The binder covered a strand-built face of the ribonuclease P protein component from Marinilabiliaceae, along with neighboring loops and helices. Exposed hydrophobic side chains lay across this surface, bordered by lysines and arginines.

Target sequence: MHQSGFTFGKSEKLCRRKIIDQLFGKGNSFLAFPLKVQFLFTELPEDVPAQVMFSVSKRRFKRAVKRNLLKRRMREAFRLNKHQLHECAQSKSLQMAIAFIYIGDSILDYHTIEKGMKKALIKLTDEMKKNDTIQSRD

The starting design, a 70-residue minibinder, met this face with its first and third helices.

Starting sequence: QSAFEKFFEENEEDLQEVLNHLEKHGLEEAIKYFKKFRKRIPNISEEEYEQFLEVIEDLAFLKKDLDEDQ

Structure prediction before any mutation:
Amino acid sequence: MHQSGFTFGKSEKLCRRKIIDQLFGKGNSFLAFPLKVQFLFTELPEDVPAQVMFSVSKRRFKRAVKRNLLKRRMREAFRLNKHQLHECAQSKSLQMAIAFIYIGDSILDYHTIEKGMKKALIKLTDEMKKNDTIQSRD
Amino acid sequence: QSAFEKFFEENEEDLQEVLNHLEKHGLEEAIKYFKKFRKRIPNISEEEYEQFLEVIEDLAFLKKDLDEDQ
């Protein structure tokens, strides 16, 4: 029996090597402290608005416990705030790959990470509006 | 709000351009561009400068880290 929580979470997880390579090769990025956000509008192998990955530097955070804590905080912040991004993407029939990369100088608390995530999601929504405006003016 | 967070917010566009240089031209060009930025803003602290250099380096090695995890 396939657990629905894992199935739902796996469809939104960015894990396909080809898409990750395209994301970092030809995607765009912006800053929303404590995050650097890499994104690419592209078709996904699942019927979801976005596939997402979370990254924390092994160079700055050598202990896996700390990296996993930060990834968990970023993931929670995304889950709680993703609804507007999802609605916008669905209304425009757009799909995107996203990487949230932690660039904070320390292990920041959830509130600070969530503030950055909210800013990131607003900027991503603005990028979707720019993409739609350019294409629709044809 | 930390001093580093304020530094990011006050210089977001310039710091984004440093990272654009990293993505398009690689680590050496990003560092060169960031050094030019520092000359334009002479009151940047040594700590803030070094901390963002670490961000640049972390991002330069990000792809290697992803390949090792794959």

All structures and outcomes here were computed rather than measured, and may not hold in reality. Each design was made from the best one so far, the incumbent, and compared with it.

The first design combined Phe4→Leu, Glu5→Asp, Phe8→Asp and Asp69→His, and predicted affinity fell sharply. Binder residues 4, 5 and 8 had surrounded target Phe33, while Asp69 had paired with target Lys58. The new complex could not be modelled reliably. Putting a carboxylate at position 8, against target Leu31, Phe33 and Ile103, was one plausible cost.

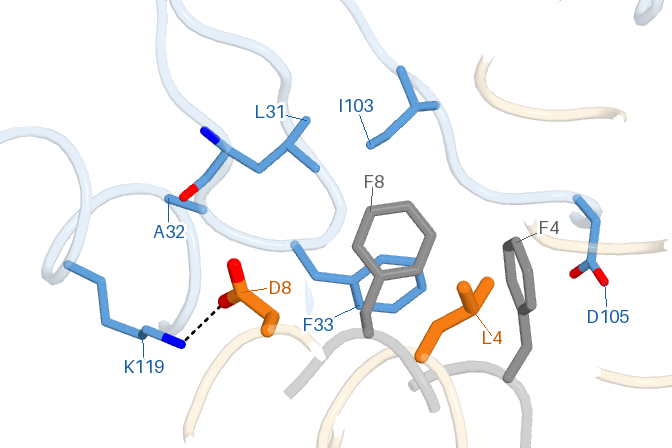
Phe8→Asp and Phe4→Leu near target Leu31, Phe33 and Ile103, with old side chains gray, new ones orange and target residues blue. These views use one predicted model apiece and draw its polar contacts as dashes; the discussion ignores those that don't recur across predictions.

With Glu12→Ala, Glu57→Asp and Leu62→Ala, predicted binding was weaker. Ala12 gave up salt bridges to target Lys119 and Lys123, although binder Glu9 picked up the former. Ala62 still reached target Ile101 but no longer Phe24, and Asp57 preserved the bridge to target Arg59. The alanines probably removed useful contact while offering too little in return.

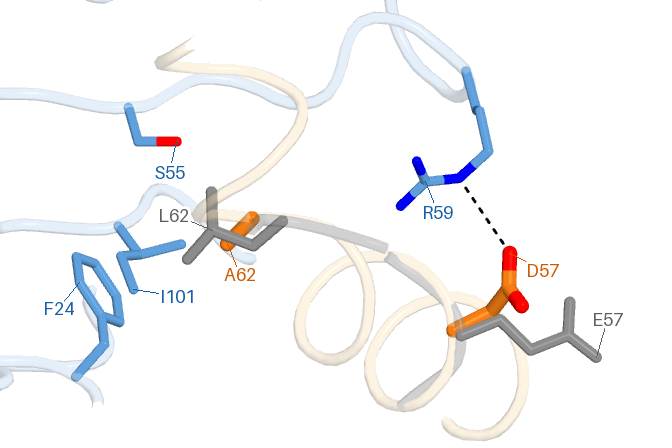
Leu62→Ala and Glu57→Asp with target Phe24, Arg59 and Ile101.

A design carrying Glu5→Pro and Leu66→Tyr underperformed in silico. Pro5 stayed against target Phe33 without the salt bridge to Lys115, while Tyr66 kept target Met53 but exchanged Phe24 for Ile20. Binder Glu57 also lost its bridge to target Arg59. Proline lacks a backbone amide hydrogen and may additionally have unsettled the first helix.

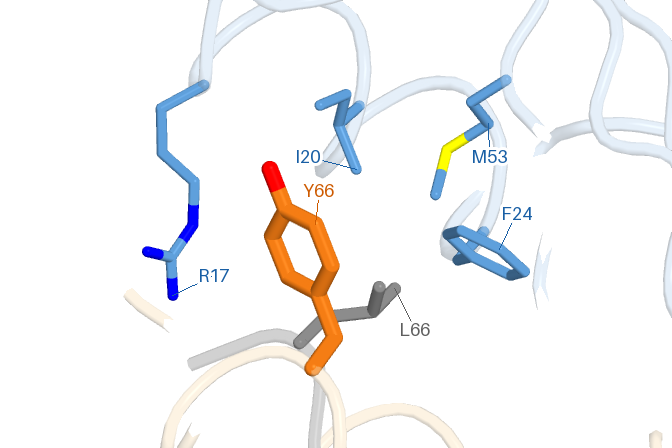
Leu66→Tyr among target Ile20, Phe24 and Met53.

Glu5→Leu, Glu23→Asp and Phe61→Trp together decreased predicted affinity. Asp23 retained the hydrogen bond to target Ser29 and the salt bridge to Lys36, and Trp61 found target Arg59. However, Leu5 could not pair with target Lys115, and binder Lys63 lost its bridge to target Asp21, losses that may have outweighed the new contacts.

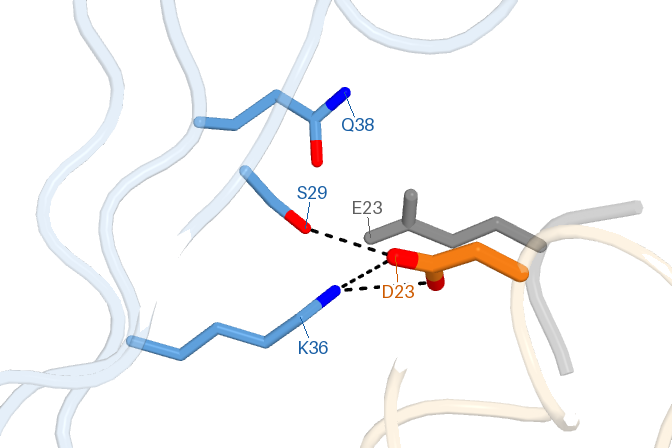
Glu23→Asp beside target Ser29, Lys36 and Gln38.

Next came Glu54→Gln, Asp58→Asn and Leu62→Ile, and predicted affinity rose. Neutralizing the two acids removed salt bridges to target Arg59 and Arg60, leaving Asn58 resting on target Ser57. Ile62 kept target Ile101 and left Phe24 to binder Lys63, while binder Gln51 gained a hydrogen bond to target Asp105. These contacts did not clearly explain the gain, though amides cost less to strip of water than carboxylates. This design became the incumbent.

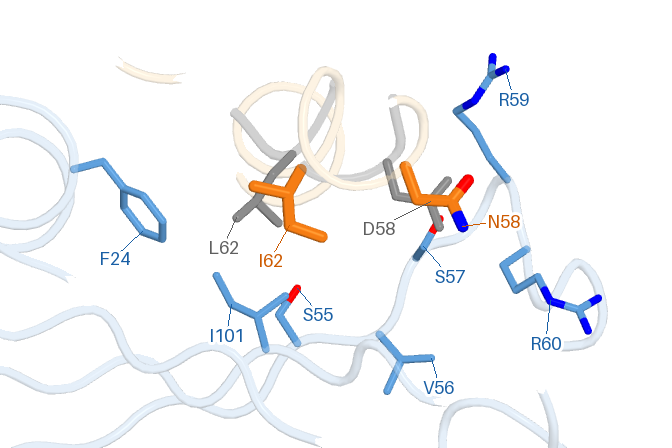
Asp58→Asn and Leu62→Ile with target Ser57, Arg59, Arg60 and Ile101.

Pairing Glu23→Trp with Val55→Lys made predicted binding much weaker, and no trustworthy binding arrangement emerged. Glu23 had bonded to target Ser29 and Lys36, and Val55 had leaned on target Ile103. Either mismatch could have been responsible: a bulky ring at a polar site, or a charge at a hydrophobic one.

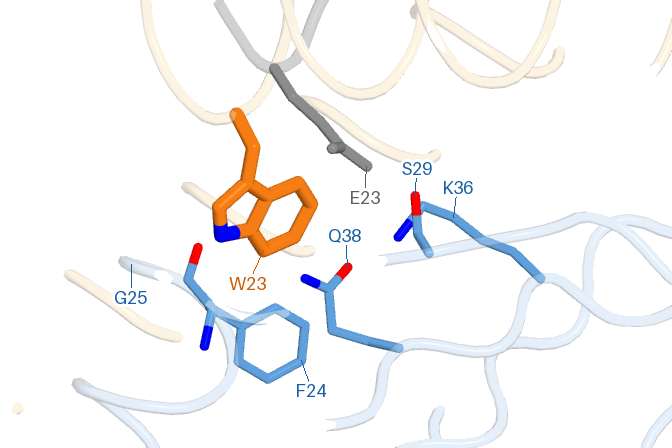
Glu23→Trp near target Ser29, Lys36 and Gln38.

After Leu59→Ala and Lys63→Glu, predicted affinity decreased. Leu59 had lain against target Lys36 and Ile103, whereas alanine offered only a backbone hydrogen bond to that lysine. Position 63 left target Asp21 and Phe24 to pair with Lys58. The binder shifted and its first helix shed contacts, suggesting that the new salt bridge came at the expense of overall fit.

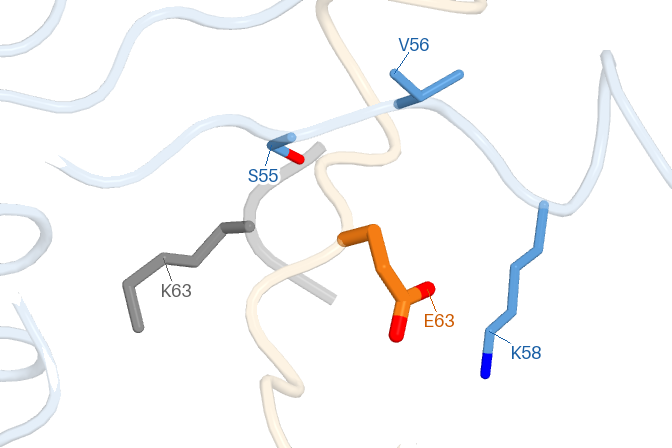
Lys63→Glu near target Ser55 and Lys58, with the old binder laid onto the new pose.

Phe8→Ala and Glu12→Tyr left predicted affinity about level. Ala8 touched target Phe33 but not Leu31 or Ile103. Tyr12 replaced the glutamate's salt bridges by covering target Leu31 and hydrogen bonding to its backbone. One ring may have compensated for the loss of the other, but neither change was kept.

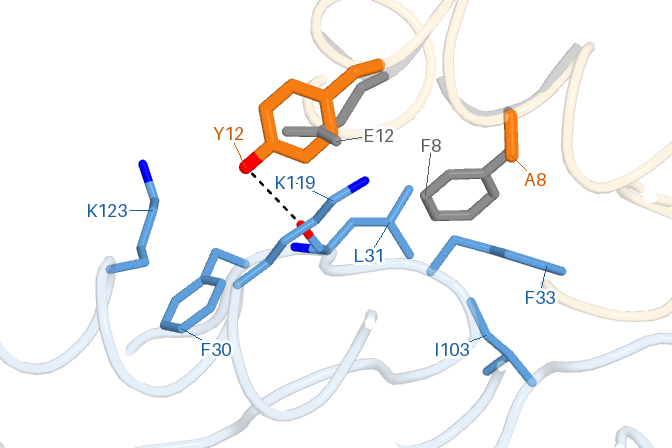
Glu12→Tyr and Phe8→Ala with target Leu31, Phe33, Lys119 and Lys123.

The combination of Phe4→His, Leu19→Val, Glu23→Arg and Asn58→Leu underperformed badly in silico. Its placement on the target was too uncertain to read new contacts. Arg23 would have faced target Lys36 with a like charge, and Leu58 would have put a nonpolar group beside target Ser57, but no single cause could be separated out.

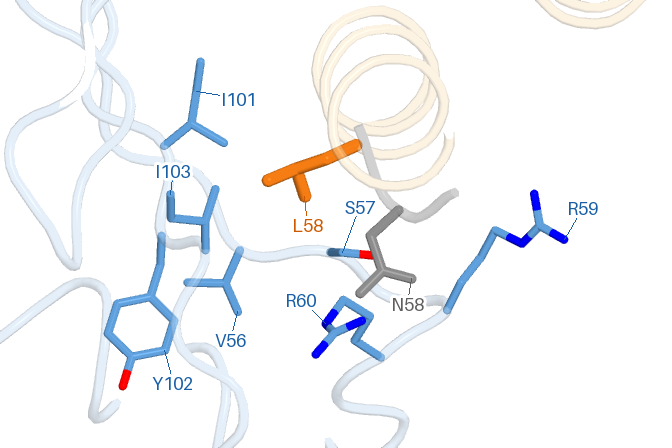
Asn58→Leu near target Ser57, Arg59 and Arg60.

With Glu5→Gln and Asn20→Arg, predicted affinity increased. Gln5 remained on target Phe33 while giving up the bridge to Lys115, and position 20 had no lasting target contact before or after. Binder Glu12 newly touched target Leu31, but the contacts offered little further explanation. Both changes were carried forward.

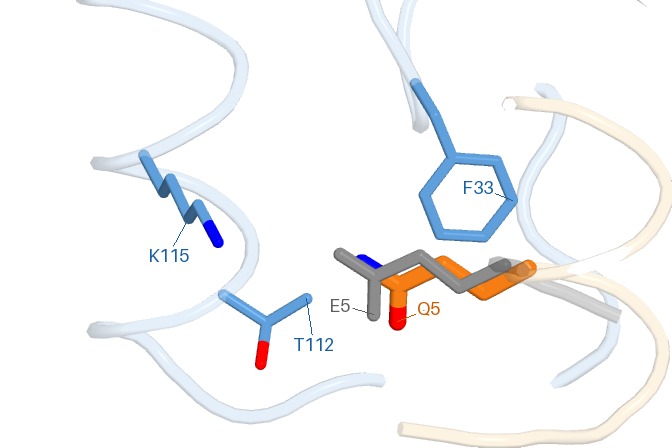
Glu5→Gln beside target Phe33, Thr112 and Lys115.

Gln16→Val, Asn58→Trp and Glu68→Gln produced a large fall in predicted affinity. Trp58 spread from target Ser57 onto Arg60, Ile101, Tyr102 and Ile103. Meanwhile Val16 lost target Phe30, Gln68 lost the salt bridge to target Lys58, and binder Asp65 left that lysine too. The ring may have crowded its site; in any case, its wider reach did not rescue the design.

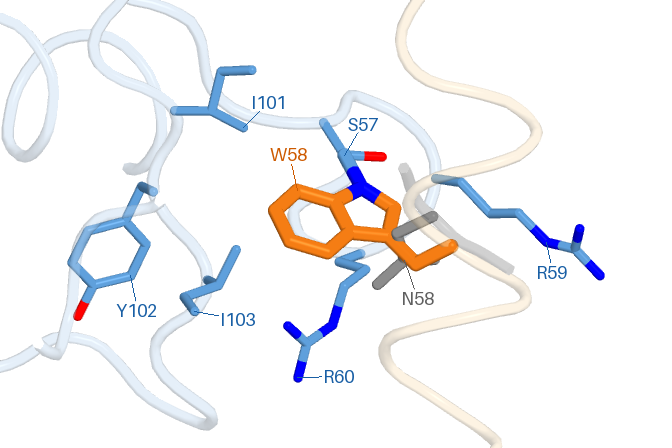
Asn58→Trp among target Ser57, Arg60, Ile101, Tyr102 and Ile103.

When Lys63→Phe, Leu66→Phe and Asp69→Leu were introduced, predicted binding was far weaker. Both rings met target Phe24, but salt bridges from position 63 to target Asp21 and from position 69 to target Lys58 and Lys71 disappeared. The binder also moved, perhaps because it had gained bulk while losing the charges that helped position it.

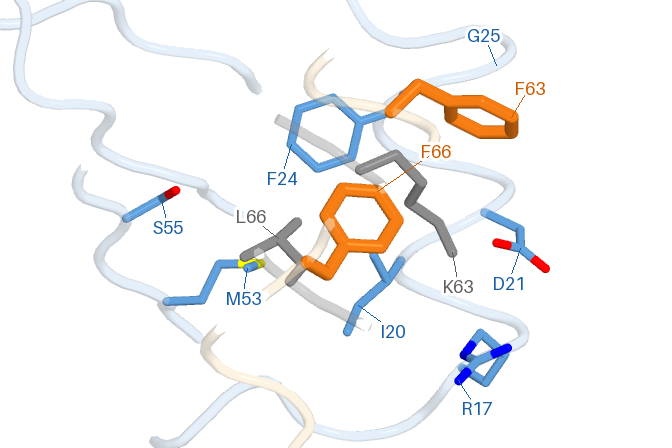
Leu66→Phe and Lys63→Phe around target Ile20, Asp21 and Phe24.

Leu15→Tyr, Leu59→Thr and Leu66→Met sent predicted affinity steeply down, leaving no dependable model of the complex. Leu15 had only grazed target Leu31, but Leu59 had covered target Lys36 and Ile103, and Leu66 target Phe24 and Met53. Threonine, smaller, more polar and less suited to a helix than leucine, was one possible culprit.

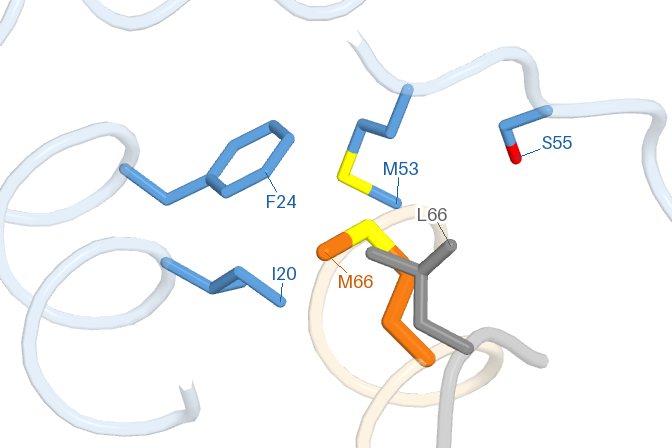
Leu66→Met near target Ile20, Phe24, Met53 and Ser55.

The design with Glu12→Ile and Asp67→Leu outperformed the incumbent in silico and replaced it. Ile12 kept target Leu31 while surrendering the bridges to Lys119 and Lys123, and binder Glu9 took over target Lys119. Where Asp67 had just brushed target Arg17, leucine nestled against both Arg17 and Ile20. Aliphatic side chains seemed to suit these sites, as even arginine offers a nonpolar stem.

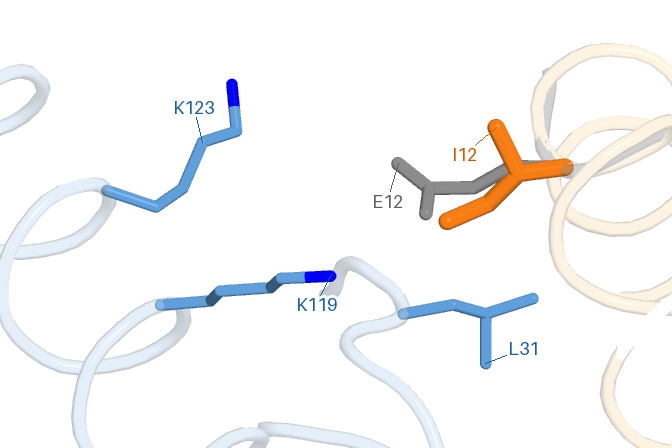
Glu12→Ile with target Leu31, Lys119 and Lys123.

Following Phe4→Leu, Phe8→Ile, Glu17→Lys and Leu19→Val, predicted binding was stronger. Leu4 kept target Phe33 and Asp105, Val19 kept target Leu31 and Lys36, and Ile8 retained only target Phe33. Position 17 stayed out of steady contact. With no contact gained, the reason was unclear. All four changes were adopted, including Leu4 and Val19, each previously part of a design that fared poorly.

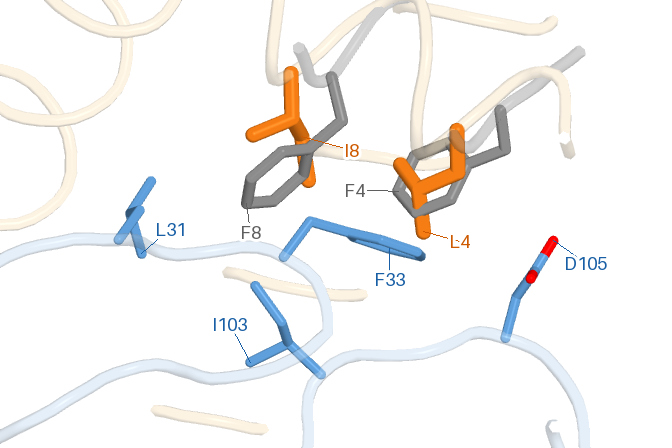
Phe4→Leu and Phe8→Ile near target Leu31, Phe33, Ile103 and Asp105.

Arg20→Glu, Gln51→Glu, Asn58→Gln and Lys63→Val lowered predicted affinity. Glu20 lost a glancing contact with target Ser29, and Gln58 stayed on target Ser57. Glu51 paired with target Arg60 but sat near the negative Asp105, while Val63 kept target Phe24 without bridging to Asp21. Repulsion and the missing bridge may both have contributed.

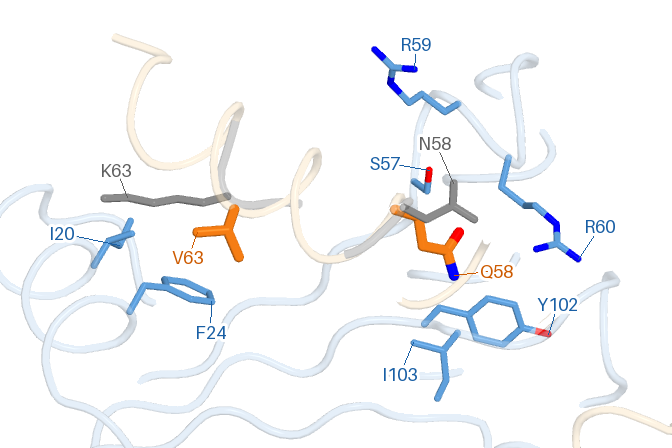
Asn58→Gln and Lys63→Val with target Phe24, Ser57 and Arg60.

With Glu23→Asp and Phe61→Glu, predicted binding was essentially unchanged, and the incumbent stayed. Asp23 again held target Ser29 and Lys36. Glu61 remained against target Arg59 and added hydrogen bonds to Ser57 and the backbone of Lys58 and Arg59. Losses elsewhere, including binder Lys63's bridge to target Asp21, may have cancelled these gains.

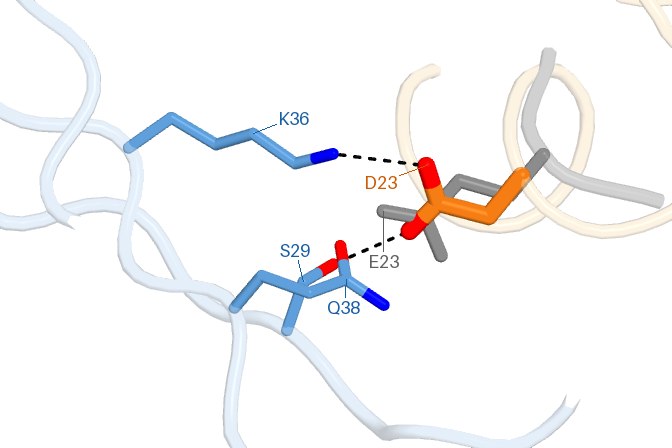
Glu23→Asp facing target Ser29, Lys36 and Gln38.

Gln16→Asn and Lys32→Gln made no appreciable difference to predicted affinity and were not retained. Asn16 no longer lay against target Leu31 but still hydrogen bonded to its backbone and touched Phe30, which apparently sufficed. Binder position 32, on the second helix, made no stable target contact in either form.

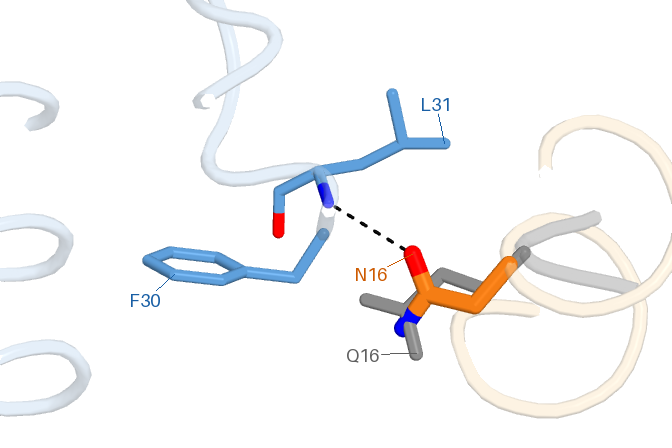
Gln16→Asn beside target Phe30 and Leu31.

The best design overall carried Phe4→Leu, Glu5→Gln, Phe8→Ile, Glu12→Ile, Glu17→Lys, Leu19→Val, Asn20→Arg, Glu54→Gln, Asp58→Asn, Leu62→Ile and Asp67→Leu. It far outperformed the starting design in silico, and its interface was predicted with confidence.

Final sequence: QSALQKFIEENIEDLQKVVRHLEKHGLEEAIKYFKKFRKRIPNISEEEYEQFLQVIENLAFIKKDLLEDQ

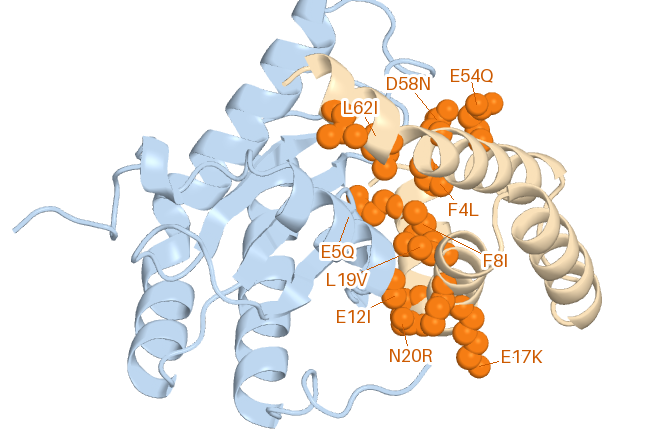
The whole final complex, with the target pale blue, the binder pale orange and side chains that differ from the start as orange spheres.

Against this target, the predictions favored moderately sized aliphatic side chains along two binder helices. On the first, Leu4 and Ile8 met target Phe33, and Ile12 and Val19 met target Leu31. On the third, Val55, Leu59 and Ile62 covered target Ile103 and Ile101, Leu66 covered target Phe24 and Met53, and Leu67 reached target Arg17 and Ile20.

Around these, the predictions favored selected polar groups: amides at binder positions 5, 16 and 58, an acid at 23 for target Ser29 and Lys36, a lysine at 63 for target Asp21, and acids at 9, 68 and 69 for the target's bordering lysines. Not every basic target residue needed a partner, since several salt bridges were shed as predicted affinity rose. Because changes always came in groups, the warnings remained inferences: avoid charges at binder positions 8 and 55, small residues at 59 and 62, loss of the acid at 23, and bulky rings at 58, 63 and 66.